The target is a thioesterase domain-containing protein from Betaproteobacteria.

Target sequence: MLGAMLDDVTAVLVTATLEPGAFCATLSLNTSFLAPAGVGTLNGRASFERRGANICNVRGEIWQGDTLVASAAAVCMVRRPRQAAAQVRPDR

Starting nanobody, numbered sequentially along the chain: EVQLVESGGGLVQAGGSLRLSCAASGSSSRIYGIGWYRQAPGKQRVVVASILLYGLLLYSNSVKGRFTISRDNAKNTVYLQMNSLKPEDTAVYYCWLYDSSHTHYWGQGTQVTVSS

A model of the two together, with the target as the first chain:
Amino acid sequence: MLGAMLDDVTAVLVTATLEPGAFCATLSLNTSFLAPAGVGTLNGRASFERRGANICNVRGEIWQGDTLVASAAAVCMVRRPRQAAAQVRPDR
Amino acid sequence: EVQLVESGGGLVQAGGSLRLSCAASGSSSRIYGIGWYRQAPGKQRVVVASILLYGLLLYSNSVKGRFTISRDNAKNTVYLQMNSLKPEDTAVYYCWLYDSSHTHYWGQGTQVTVSS
Repeated sequence: MLGAMLDDVTAVLVTATLEPGAFCATLSLNTSFLAPAGVGTLNGRASFERRGANICNVRGEIWQGDTLVASAAAVCMVRRPRQAAAQVRPDR
Repeated sequence: EVQLVESGGGLVQAGGSLRLSCAASGSSSRIYGIGWYRQAPGKQRVVVASILLYGLLLYSNSVKGRFTISRDNAKNTVYLQMNSLKPEDTAVYYCWLYDSSHTHYWGQGTQVTVSS
């Protein structure tokens, strides 16, 4: 579960910075599980370690309160398919 | 399917404030992100602020400290409080929603014009 959360939060950070139709494909995700999570809210953090035109290095973290529960180093490839996301249009 | 409706745009003096609203209707898969992009004339559409999964907030550097994104408890409405507005904030502001099916939804946009 934490690994999927880290994959999601790193990928969504990249996707949220891209133009319409572009998306992030995760090439690798190296996770560390650092502390147990209790009952309650988990918060995600993500930041670019390096942002290239086609390859991004992204750090992801899952926190509970002040405790870092898990972290990941992700390598993401930016995909810009010609019409893969054509159903979303900013001018509509 | 989701529809996004922006409101709150207009003309404002530099140093002033505006609050944008985006009401989402319909249904989608799990929401991964909701927020705001803007497009100035002759430029690419770029992120302004977003609420992403697991409480992650994203602000562009140019608006950090001046703009605040927030979400209504009733959900499906996201706000952008824009303070200390500058002429370079002039743009069409688009509401954006991204879900777990990797579908992007966009509103029609609302014009914000900041006069000096």

All structures and outcomes here are computed predictions, plausible but untested by experiment.

## Positions 54 and 105

Problem: What does Y54R+Y105F do to the binder's CDR2 and CDR3?

Solution: Computed binding goes down. Tyr54 rests against target Met5 and Asn43 and forms a backbone-to-backbone hydrogen bond with target Gly44, while Tyr105 has no lasting contact. The candidate cannot be placed reliably, and neither replacement can be blamed separately.

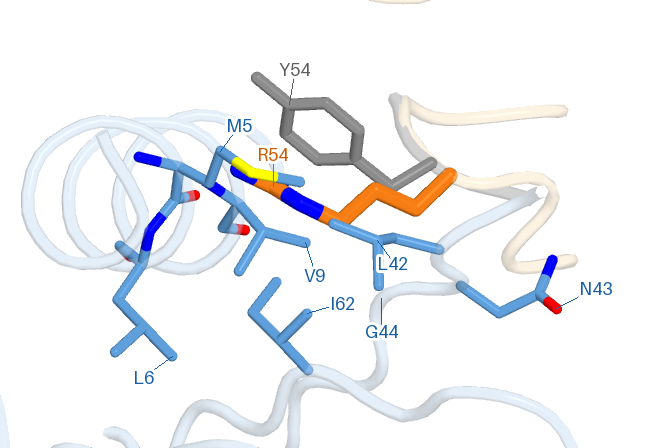
Y54R near target Met5, Asn43 and Gly44, with the old side chain gray, the new one orange and target residues blue. The close-ups each come from a single predicted structure, whose polar contacts are dashed; the description keeps to bonds found in a majority of the models.

## Leucine at 54

Problem: How does Y54L fare alone?

Solution: It brings a large predicted loss. Leucine stays hydrophobic but gives up the ring lying against target Met5 and Asn43. With no dependable pose, the cause is unclear.

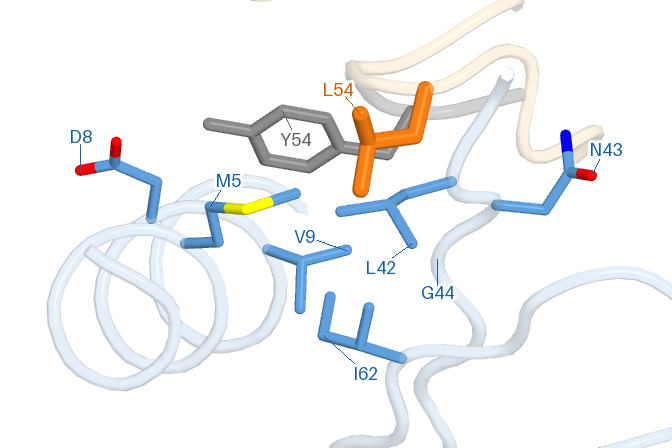
Y54L near target Met5, Asn43 and Gly44.

## Tryptophans in CDR2

Problem: What happens with Y54W+L56W?

Solution: The modelled interface deteriorates sharply. Binder Leu56 normally sits against target Val9 and Arg45. Two bulky rings may crowd this patch, although the binder's placement is too uncertain to tell.

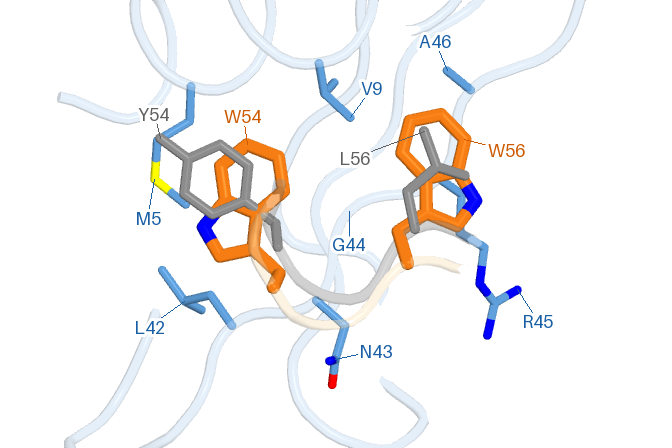
Y54W+L56W near target Met5, Val9 and Arg45.

## Lysine at 54

Problem: How does CDR2 respond to Y54K?

Solution: The modelled interaction gets much weaker, and no convincing pose emerges. A flexible, charged chain is probably a poor partner for nonpolar target Met5.

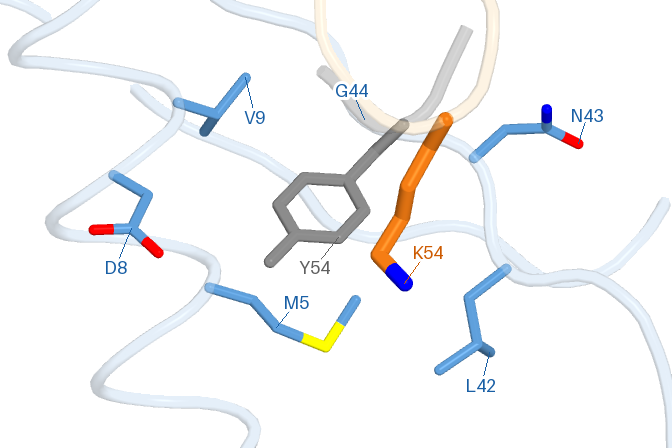
Y54K near target Met5, Asp8 and Asn43.

## Threonine at 98

Problem: What is the effect of Y98T in CDR3?

Solution: It is predicted to be damaging. Tyr98 covers Val12 and Thr15 on a target helix. Threonine may be too short to do the same, but its pose is unresolved.

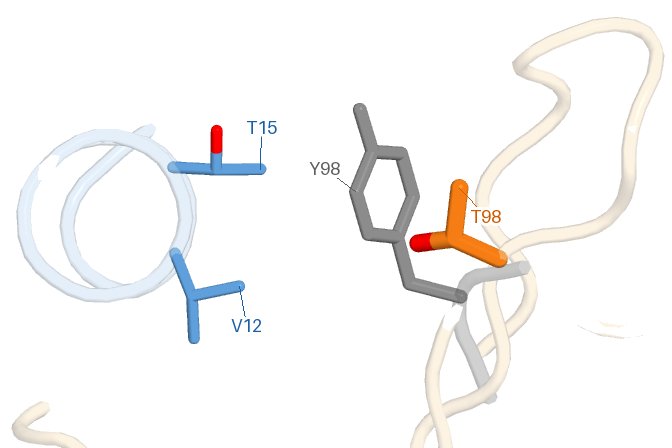
Y98T near target Val12 and Thr15.

## Tryptophan at 55

Problem: What follows from G55W in CDR2?

Solution: Computed binding falls steeply. Binder Gly55 only grazes target Asn43 and Gly44. Tryptophan might not fit, or the loop may need glycine's backbone freedom; no trustworthy pose settles the matter.

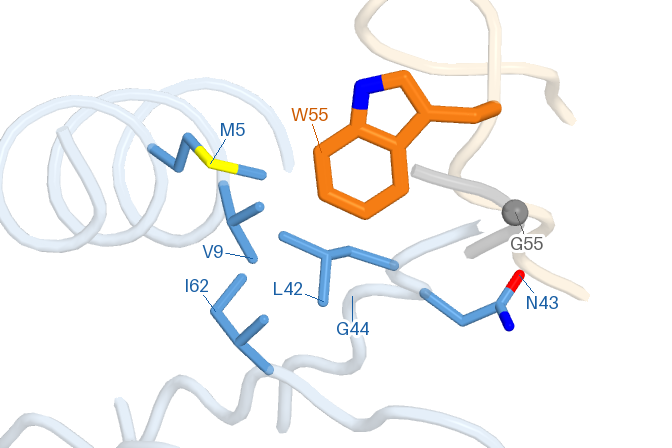
G55W near target Asn43 and Gly44.

## Serines at 32 and 98

Problem: What does Y32S+Y98S do in CDR1 and CDR3?

Solution: The result is a predicted loss, with the binder's position uncertain. Tyr32 brushes target Asp8 and Val12, and Tyr98 lies on target Val12 and Thr15. Small polar serines presumably leave that surface exposed, though their separate effects are unknown.

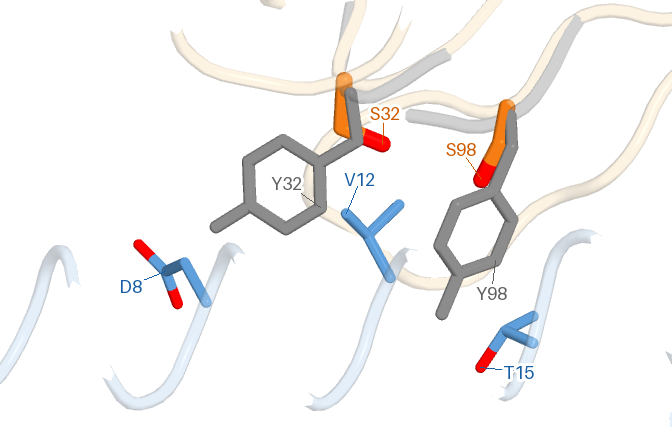
Y32S+Y98S near target Asp8, Val12 and Thr15.

## Tyrosine at 58

Problem: How does L58Y in CDR2 compare with the baseline?

Solution: The modelled interface improves, and this candidate becomes the baseline. Leu58 touches target Ala16, whereas Tyr58 lies against target Leu13 and Thr17 as the binder shifts. The longer, broader side chain seems to cover this stretch of helix better.

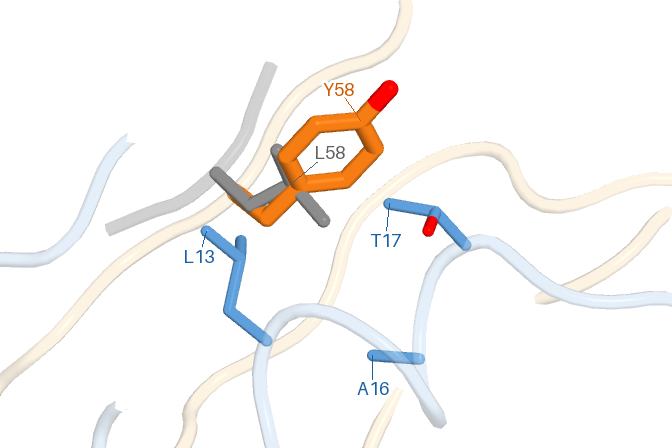
L58Y near target Leu13, Ala16 and Thr17.

## Leucine at 54 with Tyr58

Problem: What does Y54L do with binder Tyr58 in place?

Solution: This time it yields a predicted gain and is carried forward. In the shifted baseline, Tyr54 also touches target Val9 and hydrogen-bonds to target Asp8. Leu54 gives up those contacts, keeps target Met5 and Asn43, and nestles against target Gly44 with the backbone hydrogen bond intact.

The contacts alone do not explain the gain. Since the same replacement was strongly unfavorable earlier, its value apparently depends on the setting that Tyr58 creates.

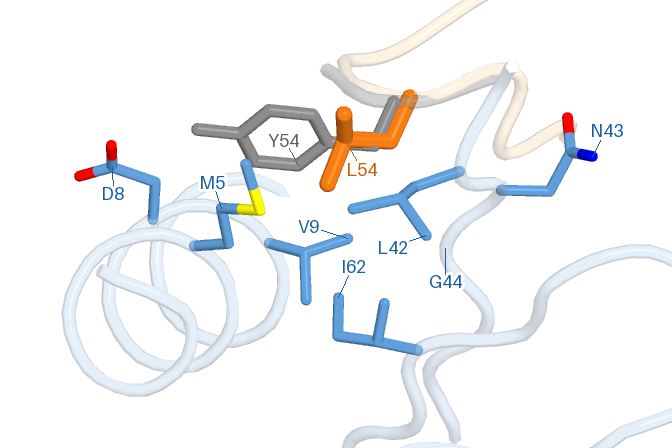
Y54L near target Met5, Asn43 and Gly44.

## Arginine at 98

Problem: How does Y98R affect CDR3?

Solution: The modelled interaction becomes far weaker. Arg98 forms a salt bridge with target Asp8 in a different pose, and the tyrosine's contacts with target Val12 and Thr15 disappear. Pairing charges seems a poor trade for covering the helix.

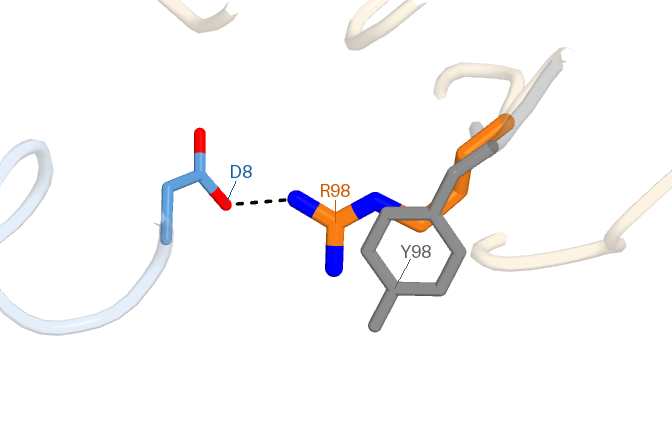
Y98R near target Asp8.

## Positions 53 and 100

Problem: What comes of L53I+S100G in CDR2 and CDR3?

Solution: Computed binding goes up, and both replacements join the baseline. Ile53 touches target Asp8 and Val12 just as Leu53 does, and position 100 has no persistent contact before or after. Binder Tyr32, however, now settles onto target Val12. Isoleucine's branching or glycine's flexibility could help it there; the credit cannot be divided.

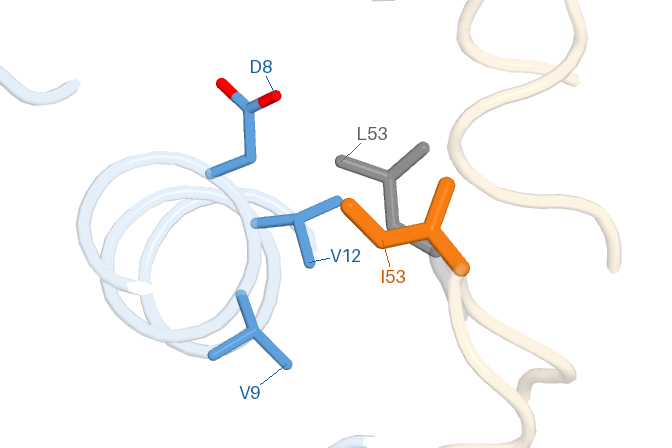
L53I near target Asp8, Val9 and Val12.

## Positions 96 and 102

Problem: What does W96L+H102V do within CDR3?

Solution: The pair is predicted to be severely damaging. Trp96 rests on target Ala16, but Leu96 holds no stable contact. Val102 reaches target Phe23, where His102 has no regular partner. Binder Tyr98 picks up target Ala16, and binder His104 bonds to the backbone of target Gly21.

These additions apparently cannot offset the losses. Binder Tyr32 lets go of target Val12 and its hydrogen bond to target Asp8, and binder Tyr37 loses its bond to the backbone of target Leu18.

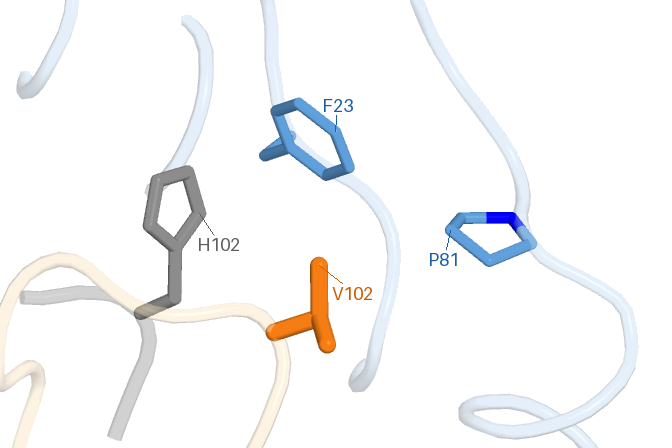
H102V near target Phe23 and Pro81.

## Leucine at 96

Problem: What about W96L by itself?

Solution: The predicted loss is again large, so it does not require H102V. The binder adopts another pose, with Leu96 merely skimming target Thr15. Tryptophan's broad ring over small target Ala16 probably helps seat the binder.

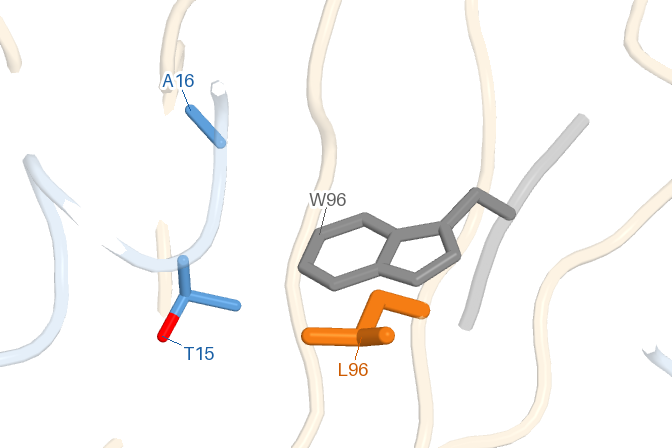
W96L near target Thr15 and Ala16.

## Positions 50 and 53

Problem: How does CDR2 take S50Q+I53V?

Solution: The modelled interface deteriorates badly, leaving no credible pose. Ser50 lightly touches target Ala16, and Ile53 meets target Asp8 and Val12. Glutamine could crowd the first site, or valine could underfill the second.

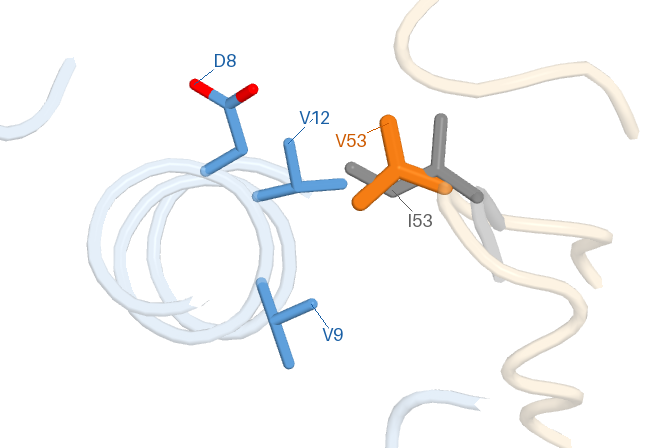
I53V near target Asp8, Val9 and Val12.

## Positions 53 and 54

Problem: What happens when I53L+L54Y restores two starting residues?

Solution: Computed binding drops. Tyr54 regains target Val9 and the hydrogen bond to target Asp8, but Leu53 lacks isoleucine's contact with target Val12, and binder Tyr32 loses both Asp8 and Val12. This suggests that Ile53 and Leu54 together leave Tyr32 better placed.

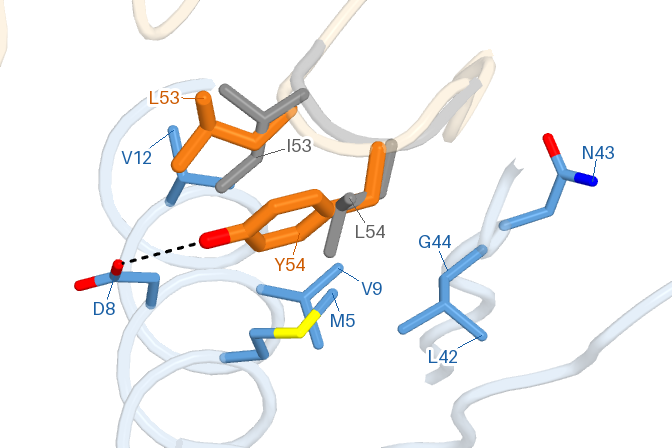
I53L+L54Y near target Met5, Asp8 and Val12.

## Valine at 56

Problem: What does L56V change in CDR2?

Solution: It is predicted to be tolerated, with essentially no change, so Leu56 stays. Valine keeps target Val9 and Arg45 and exchanges target Ala46 for Gly44, while binder Tyr58 gains a hydrogen bond to target Arg51. Either aliphatic side chain appears adequate.

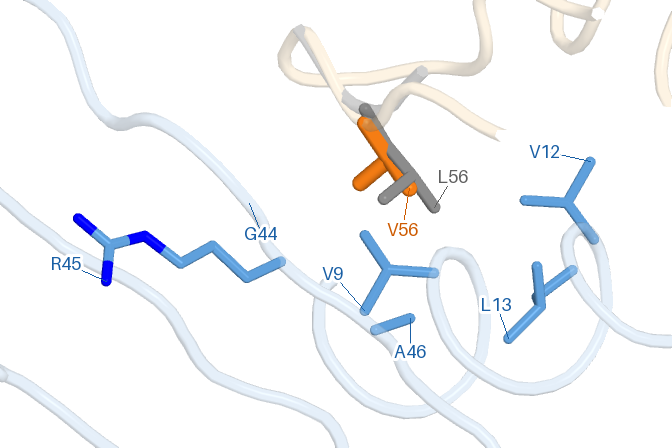
L56V near target Val9, Gly44, Arg45 and Ala46.

## Isoleucine at 96

Problem: How does W96I in CDR3 fare?

Solution: The modelled interaction weakens greatly. Ile96 does not retain the contact with target Ala16, the binder shifts, and its Tyr98 leaves target Val12. Like leucine, isoleucine seems too small to stand in for the ring.

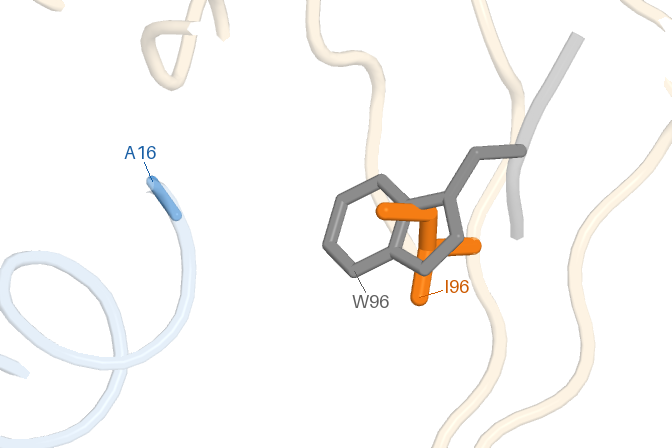
W96I near target Ala16.

## What the predictions favor

The best design carries L53I+Y54L+L58Y+S100G. Its predicted binding is far better than the starting nanobody's, and its interface is modelled with confidence.

Final sequence: EVQLVESGGGLVQAGGSLRLSCAASGSSSRIYGIGWYRQAPGKQRVVVASILILGLLYYSNSVKGRFTISRDNAKNTVYLQMNSLKPEDTAVYYCWLYDGSHTHYWGQGTQVTVSS

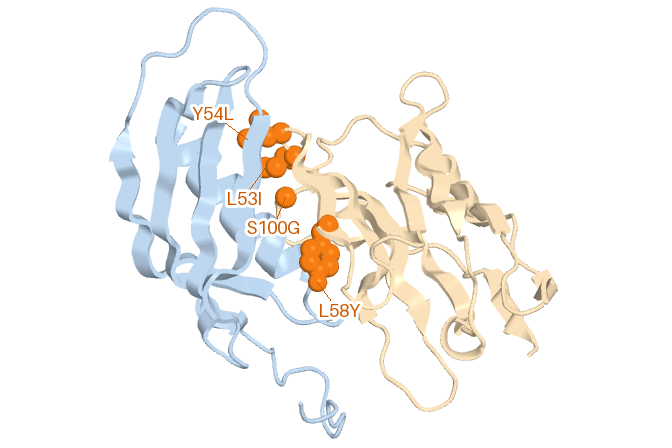
The final complex, with the target pale blue, the binder pale orange and side chains that differ from the start as orange spheres.

The predictions favor covering the target helix with hydrophobic and aromatic side chains. Binder Tyr32, Leu52, Ile53 and Tyr98 gather around target Val12, with Tyr32 also hydrogen-bonding to target Asp8. Binder Trp96 covers target Ala16, and Tyr58 covers target Leu13 and Thr17. In the framework, Tyr37 bonds to the backbone of target Ala16 and Leu18, Val47 meets target Thr17, and Arg45 and Trp106 rest on target Pro20.

Beside the target's strand, the models favor binder Leu54, provided Tyr58 is present, with its backbone bonded to target Gly44. They also favor keeping glycine at binder position 55 and leucine or valine at 56. They argue against smaller side chains at 96 or 98, positive charges at 54 or 98, and tryptophans in the stretch from 54 to 56.